The target is a CSD domain-containing protein from the Asgard group.

Target sequence: MKGTIKRILYEKNFGFLSVEDEEKDIFFHRSGVKEDFNDLRDGEEVEFEIEDKERGPQATNIVKI

Starting antibody Fv, numbered sequentially along each chain: VH: QVQLVQSGAEVRKPGASVKVSCKASGDSFRVYDNSWVRQAPGQGLEWMGSIANWDGKTAYAQKFQGRVTITADESTSTAYMELSSLRSEDTAIYYCARFDDSSGEFYSWGKGTLVTVSS VL: DIQMTQSPSTLSASIGDRVTITCRASEGINKYLAWYQQKPGKAPKLLIYKASNLASGAPSRFSGSGSGTDFTLTISSLQPDDFATYYCQQGYNDPLTFGGGTKLEIK

Modelled complex:
């Protein structure tokens, strides 16, 4: 899937993606990022997969496009 | 859609502790912080602290560090705030609120719990 | 800590007036600014999030603008229900902080 980095909370080790046609932003943890998490910036486009985790859907295998 | 139900009003003497509960329903529990905001009579809003449900990590305003403990029980969708070593200045309404880290707002508020500290 | 300076602290206005309330952050907060309305004895109610987005259930006469450090809440035509206290809040960094409030009173 493709989405745009909406916000990164570097100190909390997580962030949010926006996807066209999705009302809710998609949560991701730094452990789901294939690149350096600290190099991600708001507004960058990424490719990712959705994993259904116990606490709900989460973006994983995140790479920059 | 998310509703926050807080425990009832409390009266305490100086030096005591108080623990306030906040049960969430309509649950978006995992990605939103449980936060506590207080308001003394005739005063503004003051953030006390939060617990992030993703990893249980807490953050506290410096003035409450060491006196406030915020916890959450995911199995009951309930957050707690405990304030110790109470002073008369702690008399306030204590609100629980749900915080969306993605956009930075308190999107849902409890009705508040009045805590009165008097000798 | 990011200090939020809200002005004016009190504002008198008449029904039908256009009202503007300002909020300044002590450092850049991007667009992570929210506005709340609070009536006596009630919890705050979200009006605006992320500087300019109208919250669900908020009247369309409310609008927000700004980014960085300077933000504005506007009521296009004041109604009787709008006499309340308004707070801004930054959601950029912990500790989360509120402005001191603006009490909007009938003239």
């Amino acid at each position: 899937m493709k989405g745009t980095i909406k916000r990164i909370l570097y100190e909390k080790n997580f962030g949010f993606l926006s996807v066209e046609d999705e009302e809710k932003d998609i949560f991701f943890h730094r452990s789901g990022v294939k690149e350096d998490f600290n190099d991600l910036r708001d507004g960058e486009e990424v490719e990712f997969e959705i994993e259904d985790k116990e606490r709900g859907p989460q973006a994983t295998n995140i790479v920059k496009i | 859609q998310v509703q926050l139900v807080q425990s009832g009003a409390e009266v305490r003497k100086p030096g005591a502790s108080v623990k306030v509960s906040c049960k969430a329903s309509g649950d978006s529990f995992r990605v939103y912080d449980n936060s506590w905001v207080r308001q003394a009579p005739g005063q503004g809003l003051e953030w006390m602290g939060s617990i992030a449900n993703w990893d249980g990590k807490t953050a506290y305003a410096q003035k409450f560090q060491g006196r406030v403990t915020i916890t959450a029980d995911e199995s009951t969708s309930t957050a707690y705030m405990e304030l110790s070593s109470l002073r008369s200045e702690d008399t306030a309404i204590y609100y629980c609120a749900r915080f969306d880290d993605s956009s930075g707002e308190f999107y849902s508020w409890g009705k508040g719990t009045l805590v009165t500290v008097s000798s | 800590d990011i200090q939020m300076t809200q002005s004016p602290s009190t504002l008198s206005a008449s029904i039908g007036d256009r009202v503007t309330i300002t909020c300044r952050a002590s450092e850049g907060i991007n667009k992570y600014l929210a506005w709340y309305q609070q009536k006596p004895g009630k919890a705050p109610k979200l009006l605006i999030y992320k500087a300019s987005n109208l919250a669900s259930g908020a009247p369309s006469r409310f609008s927000g603008s700004g980014s960085g450090t300077d933000f504005t809440l506007t009521i296009s035509s004041l109604q009787p229900d709008d006499f309340a206290t308004y707070y801004c809040q930054q959601g950029y960094n912990d500790p989360l902080t509120f402005g001191g409030g603006t009490k909007l009173e009938i003239k």

All structures and effects on binding described here are a model's predictions, not measurements.

The first variant combines heavy p.Arg30Leu (CDR-H1) with light p.Tyr32Asp (CDR-L1) and p.Gly91Asp (CDR-L3). The starting design, which is the initial baseline, has no reliable pose from which to read contacts. The variant underperforms in silico and is equally hard to place on the target.

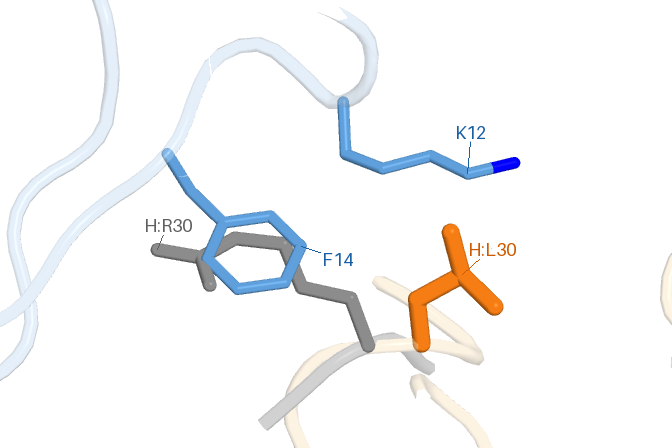
Heavy p.Arg30Leu with target Lys12 and Phe14, the old binder overlaid on the new pose (old side chain gray, new orange, target residues blue). In every panel, a dashed line is a polar contact in that particular model; a bond that most other predictions lack is treated as absent in the text.

Heavy p.Ser102Arg (CDR-H3) and light p.Asp94Leu (CDR-L3) add a positive charge and remove a negative one, at positions with no established contacts. The pair is expected to hurt, and the binding mode remains unresolved.

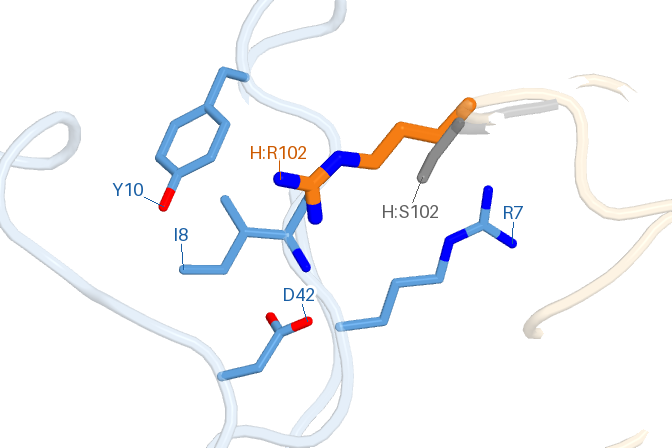
Heavy p.Ser102Arg with target Arg7, Ile8, Tyr10 and Asp42, the old binder overlaid on the new pose.

Heavy p.Gly104Lys (CDR-H3) is combined with light p.Tyr32Lys and p.Gly91Val, again without known contacts. This variant is predicted to be damaging. Replacing two glycines could restrict the loops, but there is no dependable pose to test that idea against.

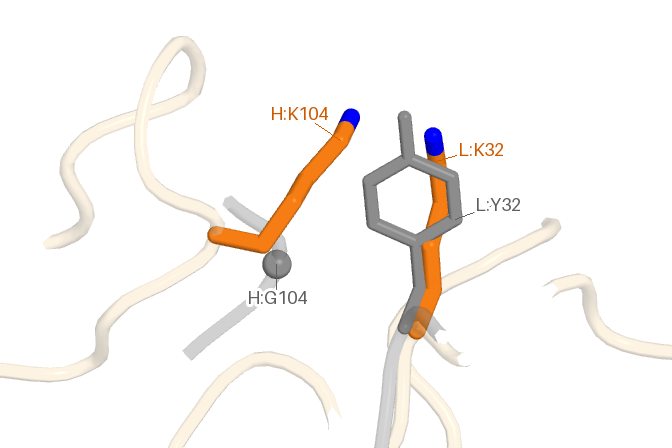
Light p.Tyr32Lys and heavy p.Gly104Lys, the old binder overlaid on the new pose, with no target residue near enough to draw.

Heavy p.Asp101Arg reverses a charge in CDR-H3, while light p.Tyr32Pro constrains the CDR-L1 backbone. Neither original residue has an assignable partner. The variant underperforms in silico and yields no contacts to explain why, so the starting design remains the baseline.

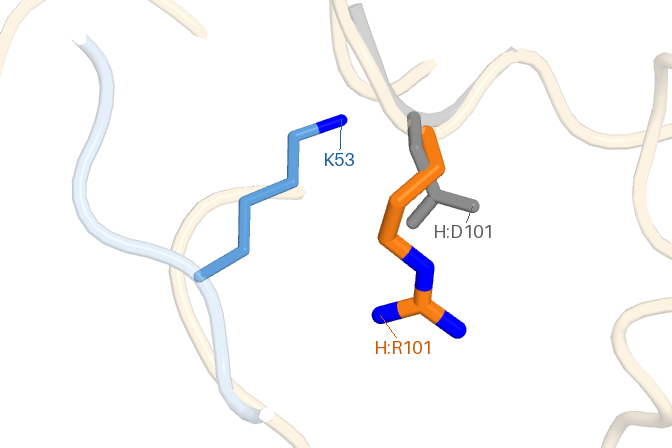
Heavy p.Asp101Arg with target Lys53, the old binder overlaid on the new pose.

The next variant carries heavy p.Arg30Glu, p.Trp54Tyr (CDR-H2) and p.Asp101Glu on the same unplaced design. It is predicted to be advantageous and becomes the baseline, now with a defined pose. Heavy Glu30 rests against target loop residues Arg55 and Gly56. Heavy Tyr54 packs against target Phe27 and His29 and makes a backbone hydrogen bond to Arg55. Heavy Glu101 lies against target Lys12, Phe14 and Phe16, with a salt bridge to Lys12 and a backbone hydrogen bond to Arg7. Acidic and aromatic side chains plausibly suit this surface of exposed rings bordered by basic residues, although no single substitution can be credited.

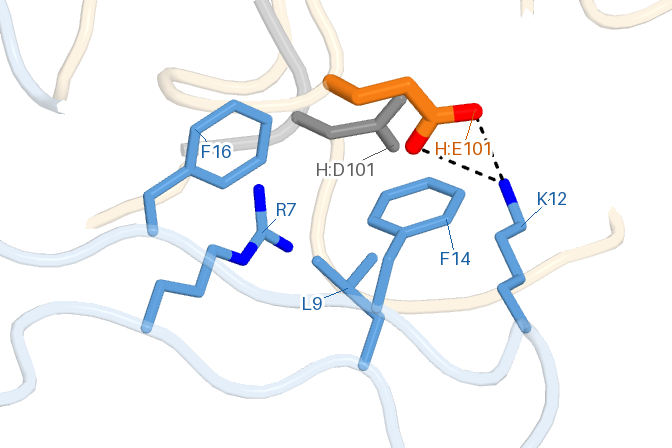
Heavy p.Asp101Glu with target Arg7, Leu9, Lys12, Phe14 and Phe16.

Heavy p.Tyr54Trp restores the larger ring beside target Phe27, His29 and Arg55. It comes with heavy p.Ser102Trp, at a serine that touches target Phe16 and hydrogen-bonds to Asp25, and light p.Tyr32Glu, at a ring lying against target Arg7. The combination is predicted to be severely damaging, and the pose becomes uncertain. Crowding by the tryptophans or loss of the light-chain ring could be responsible.

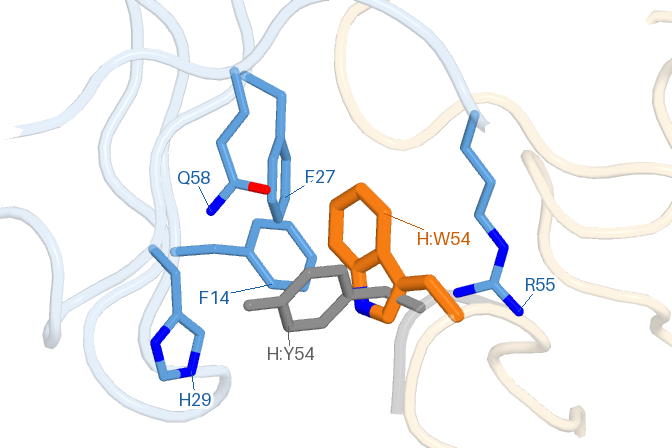
Heavy p.Tyr54Trp with target Phe14, Phe27, His29, Arg55 and Gln58, the variant overlaid on the earlier pose.

Heavy p.Glu30Pro, p.Phe99Leu and p.Glu101His replace, respectively, a contact with target Arg55 and Gly56, a CDR-H3 residue with no steady partner, and the bridge to target Lys12. The set is predicted to be tolerated, with no clear gain, and is not carried forward. Heavy Pro30 only grazes target Arg55, and heavy Leu99 makes no steady contact. Heavy His101 keeps the packing and backbone bond without the salt bridge, suggesting that charge is dispensable here. Heavy Val31, Tyr54 and Ser102 also lose their respective links to target Phe16, Arg55 and Asp25, at little apparent net cost.

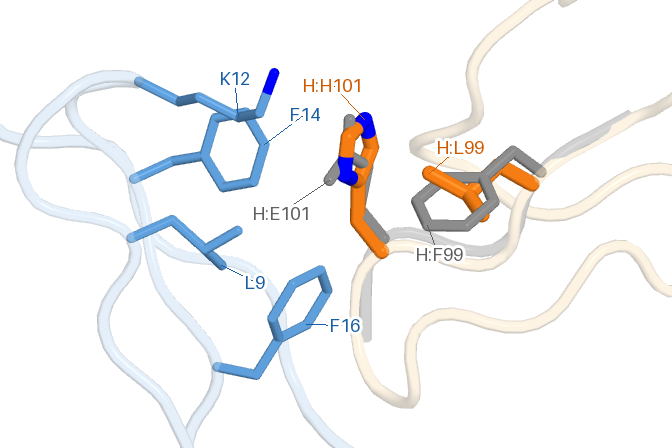
Heavy p.Glu101His and p.Phe99Leu with target Leu9, Lys12, Phe14 and Phe16.

Heavy p.Asn53Asp alters a CDR-H2 residue that makes a backbone hydrogen bond to target Arg55, and heavy p.Ser103Trp enlarges a CDR-H3 residue that just brushes target Arg7. Together they are expected to hurt greatly. No trustworthy pose remains, perhaps because the indole fits poorly at this polar edge or because the new charge disturbs CDR-H2.

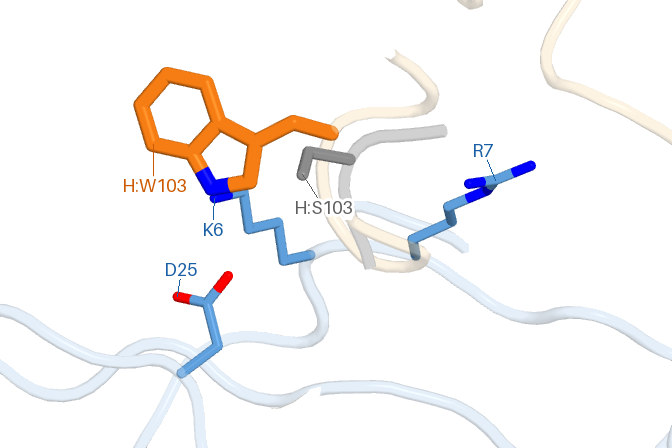
Heavy p.Ser103Trp with target Lys6, Arg7 and Asp25.

Heavy p.Ser103Thr adds a methyl group near target Arg7, and light p.Asp94Thr replaces an aspartate that forms a salt bridge with target Lys12. The variant underperforms badly in silico and cannot be positioned reliably. Loss of the charge pair is a plausible cause, though branching at heavy position 103 may also matter.

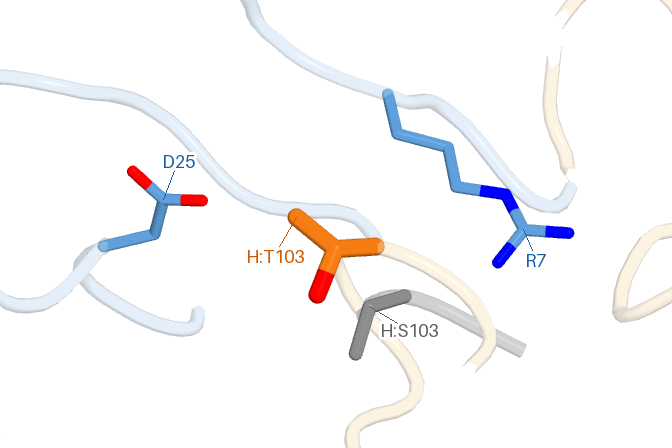
Heavy p.Ser103Thr with target Arg7 and Asp25.

Light p.Asp94Ser changes the same partner of target Lys12, alongside heavy p.Lys57Glu at a CDR-H2 residue in marginal contact with target Asn13. The pair is predicted to be strongly damaging, again leaving the pose unresolved. The recurrence with a different companion substitution strengthens the inference that light Asp94 matters.

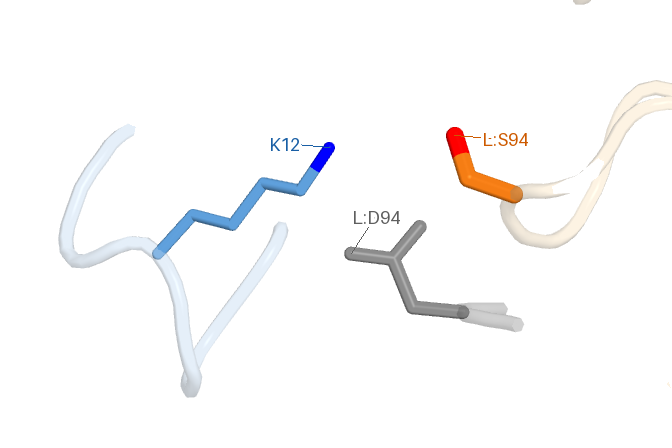
Light p.Asp94Ser with target Lys12.

Three tyrosines change together in heavy p.Tyr54Phe, light p.Tyr32Ile and light p.Tyr92Ile. The first contacts target Phe27, His29 and Arg55, the second packs against target Arg7, and the third makes a backbone hydrogen bond to that arginine. The variant is expected to hurt substantially and has no well-defined pose. Isoleucine lacks the flat face that a ring offers to arginine, which may contribute, and the heavy-chain hydroxyl cannot be assessed separately.

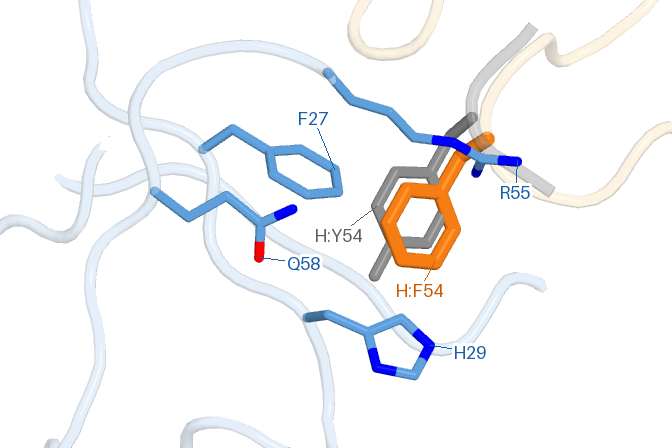
Heavy p.Tyr54Phe with target Phe27, His29, Arg55 and Gln58.

Heavy p.Ala52Val enlarges a CDR-H2 residue with no steady contact, and heavy p.Glu101Leu replaces the glutamate that bridges to target Lys12 beside Phe14 and Phe16. This variant outperforms the baseline in silico and replaces it. Heavy Val52 now reaches target Phe14. Heavy Leu101 keeps the earlier packing and the backbone bond to target Arg7, and adds contact with target Leu9. Better nonpolar coverage of these strand residues probably outweighs the lost salt bridge, especially as light Asp94 still pairs with target Lys12. Heavy Val31 loses contact with target Phe16, and heavy Tyr54 its backbone bond to target Arg55.

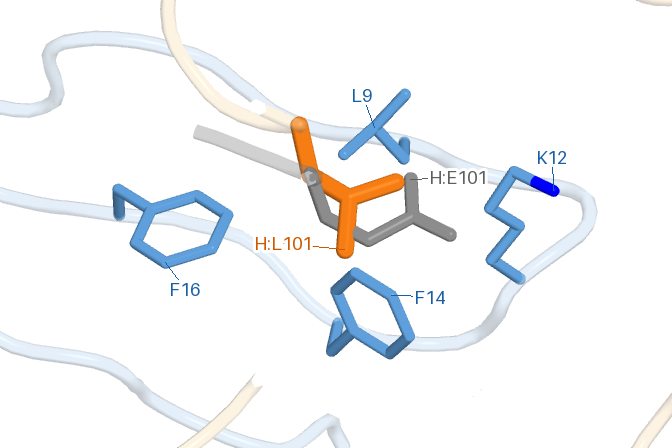
Heavy p.Glu101Leu with target Leu9, Lys12, Phe14 and Phe16.

Heavy p.Val31Ser and light p.Tyr32Gln put polar side chains where the baseline packs against target Phe27 and Arg7, respectively. They are predicted to be highly damaging, and the model no longer settles on a pose. Both give up packing surface, so either could account for the decline.

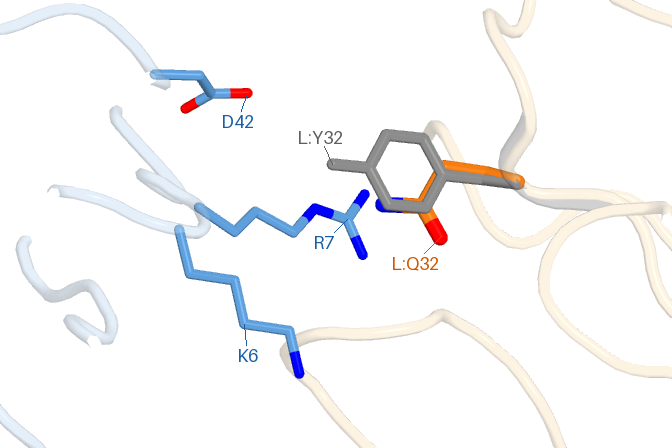
Light p.Tyr32Gln with target Lys6, Arg7 and Asp42, the variant overlaid on the earlier pose.

Heavy p.Asp33Glu lengthens a CDR-H1 residue with no steady contact, heavy p.Leu101Pro alters the residue covering target Leu9, Lys12, Phe14 and Phe16, and light p.Asp94Thr replaces the partner of target Lys12. The variant falls far below the baseline in silico, although it retains a pose. Heavy Glu33 takes over the salt bridge to target Lys12, while light Thr94 only skims target Glu11. Heavy Pro101 keeps the backbone bond to target Arg7 and touches both phenylalanines, but loses Leu9 and Lys12. Heavy Ser102 also loses its bond to target Asp25. The relocated bridge apparently cannot offset these losses.

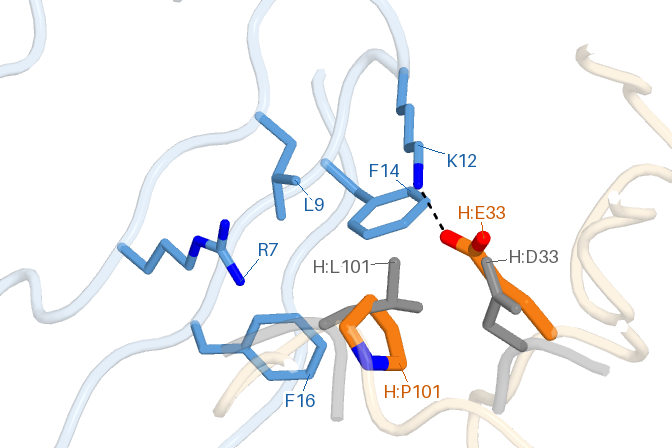
Heavy p.Leu101Pro and p.Asp33Glu with target Arg7, Leu9, Lys12, Phe14 and Phe16.

Heavy p.Asn53Val and p.Tyr54Lys change neighbors that engage target Arg55 and the Phe27–His29 pair, respectively, and light p.Tyr32Phe removes the hydroxyl from the ring against target Arg7. The set is expected to hurt severely and leaves no credible pose. Lysine may be a poor replacement for a ring on an aromatic patch near an arginine, though the other substitutions could contribute.

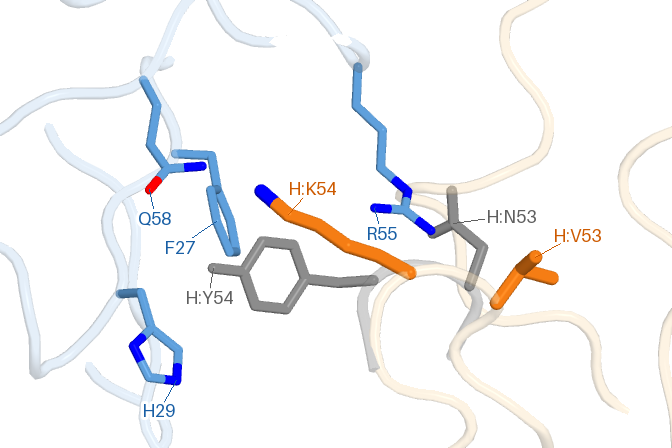
Heavy p.Tyr54Lys and p.Asn53Val with target Phe27, His29, Arg55 and Gln58, the variant overlaid on the earlier pose.

Heavy p.Ser103Tyr and light p.Tyr32Gln add a ring at one position and remove it from another; the serine grazes target Arg7 and the tyrosine packs against it. The variant underperforms by a wide margin in silico, and its placement is uncertain. The new ring apparently does not compensate for the old one.

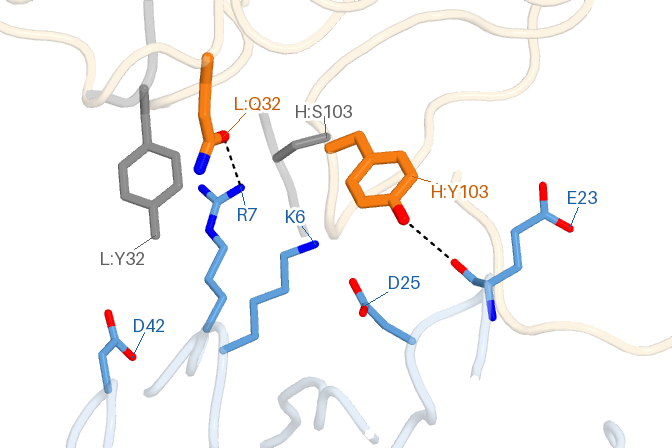
Light p.Tyr32Gln and heavy p.Ser103Tyr with target Lys6, Arg7, Glu23, Asp25 and Asp42.

Heavy p.Asn34Asp and p.Ser103Glu introduce acids at a CDR-H1 position with no steady contact and at the serine bordering target Arg7. The pair is predicted to be advantageous and becomes the baseline. Heavy Asp34 still has no steady partner, whereas heavy Glu103 forms a salt bridge with target Lys6, despite approaching the like-charged Asp25. That bridge, unavailable to tryptophan, threonine or tyrosine, is the likeliest explanation, but an indirect effect of heavy Asp34 is not excluded.

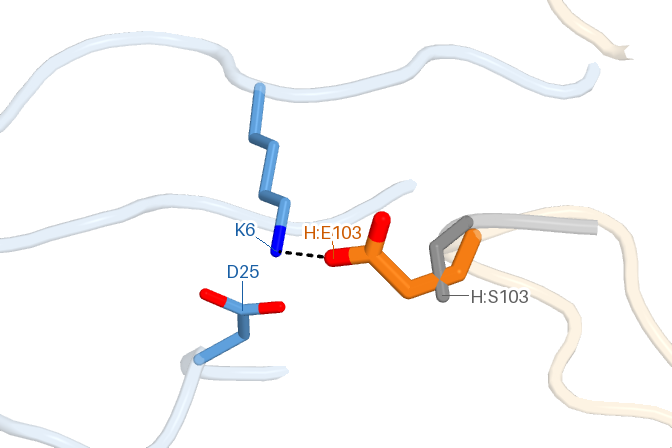
Heavy p.Ser103Glu with target Lys6 and Asp25.

Heavy p.Lys57Thr shortens a residue at the fringe of target Asn13, and heavy p.Leu101Tyr places a ring in the site formed by target Leu9, Lys12, Phe14 and Phe16. The variant is predicted to be very damaging and is not retained. Heavy Thr57 has no steady contact. Heavy Tyr101 preserves the leucine's contacts and adds a hydrogen bond to target Lys12. Elsewhere, heavy Val31 gains contact with target Phe14 as heavy Val52 loses it, and heavy Ser28 loses its backbone bond to target Lys24. The larger ring may shift the neighboring loops, but the contacts do not fully explain so large a decline.

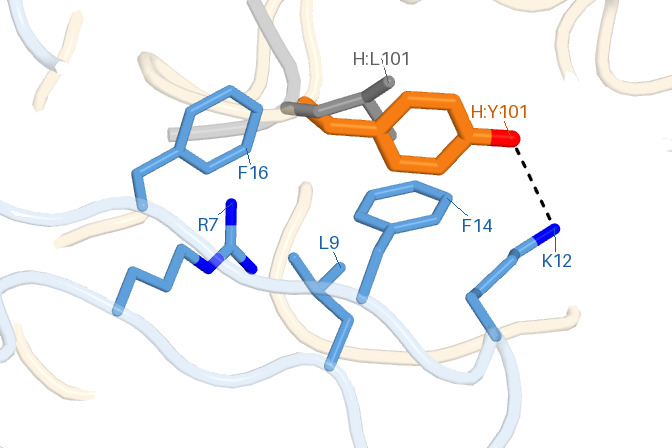
Heavy p.Leu101Tyr with target Arg7, Leu9, Lys12, Phe14 and Phe16.

The best design overall carries heavy p.Arg30Glu, p.Asn34Asp, p.Ala52Val, p.Trp54Tyr, p.Asp101Leu and p.Ser103Glu, with the light chain unchanged. It far outperforms the starting design in silico, and its modelled interface is moderately confident.

Its sequence is: VH: QVQLVQSGAEVRKPGASVKVSCKASGDSFEVYDDSWVRQAPGQGLEWMGSIVNYDGKTAYAQKFQGRVTITADESTSTAYMELSSLRSEDTAIYYCARFDLSEGEFYSWGKGTLVTVSS VL: DIQMTQSPSTLSASIGDRVTITCRASEGINKYLAWYQQKPGKAPKLLIYKASNLASGAPSRFSGSGSGTDFTLTISSLQPDDFATYYCQQGYNDPLTFGGGTKLEIK

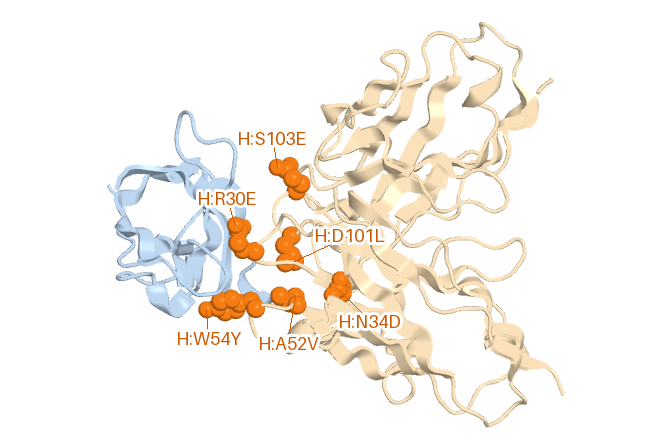
The final complex, with the target pale blue, the binder pale orange and side chains that differ from the start as orange spheres.

The predictions favor a binder that covers the target's exposed nonpolar strand residues with moderately sized hydrophobic side chains. Heavy Leu101 sits against target Leu9, Lys12, Phe14 and Phe16, heavy Val52 against Phe14, and heavy Val31 against Phe27. Heavy Tyr54 supplies a ring for target Phe27 and His29, while the small, polar heavy Ser102 touches target Phe16 and hydrogen-bonds to Asp25.

Around this patch, the predictions favor acids facing the target's basic residues: light Asp94 for Lys12, heavy Glu103 for Lys6, heavy Glu30 for Lys24 and heavy framework Glu74 for Arg55. Target Arg7 is held by the ring of light Tyr32 and by backbone hydrogen bonds with heavy Leu101 and light Gly91 and Tyr92. Further backbone bonds join heavy Ser28 to target Lys24 and heavy Asn53 to target Arg55.

The predictions disfavor variants that replace light Tyr32, light Asp94 or heavy Tyr54, put proline or tyrosine at heavy position 101, place large rings at heavy positions 102 and 103, or add positive charge to the loops. Because every variant changes several residues, these preferences are inferences from combinations.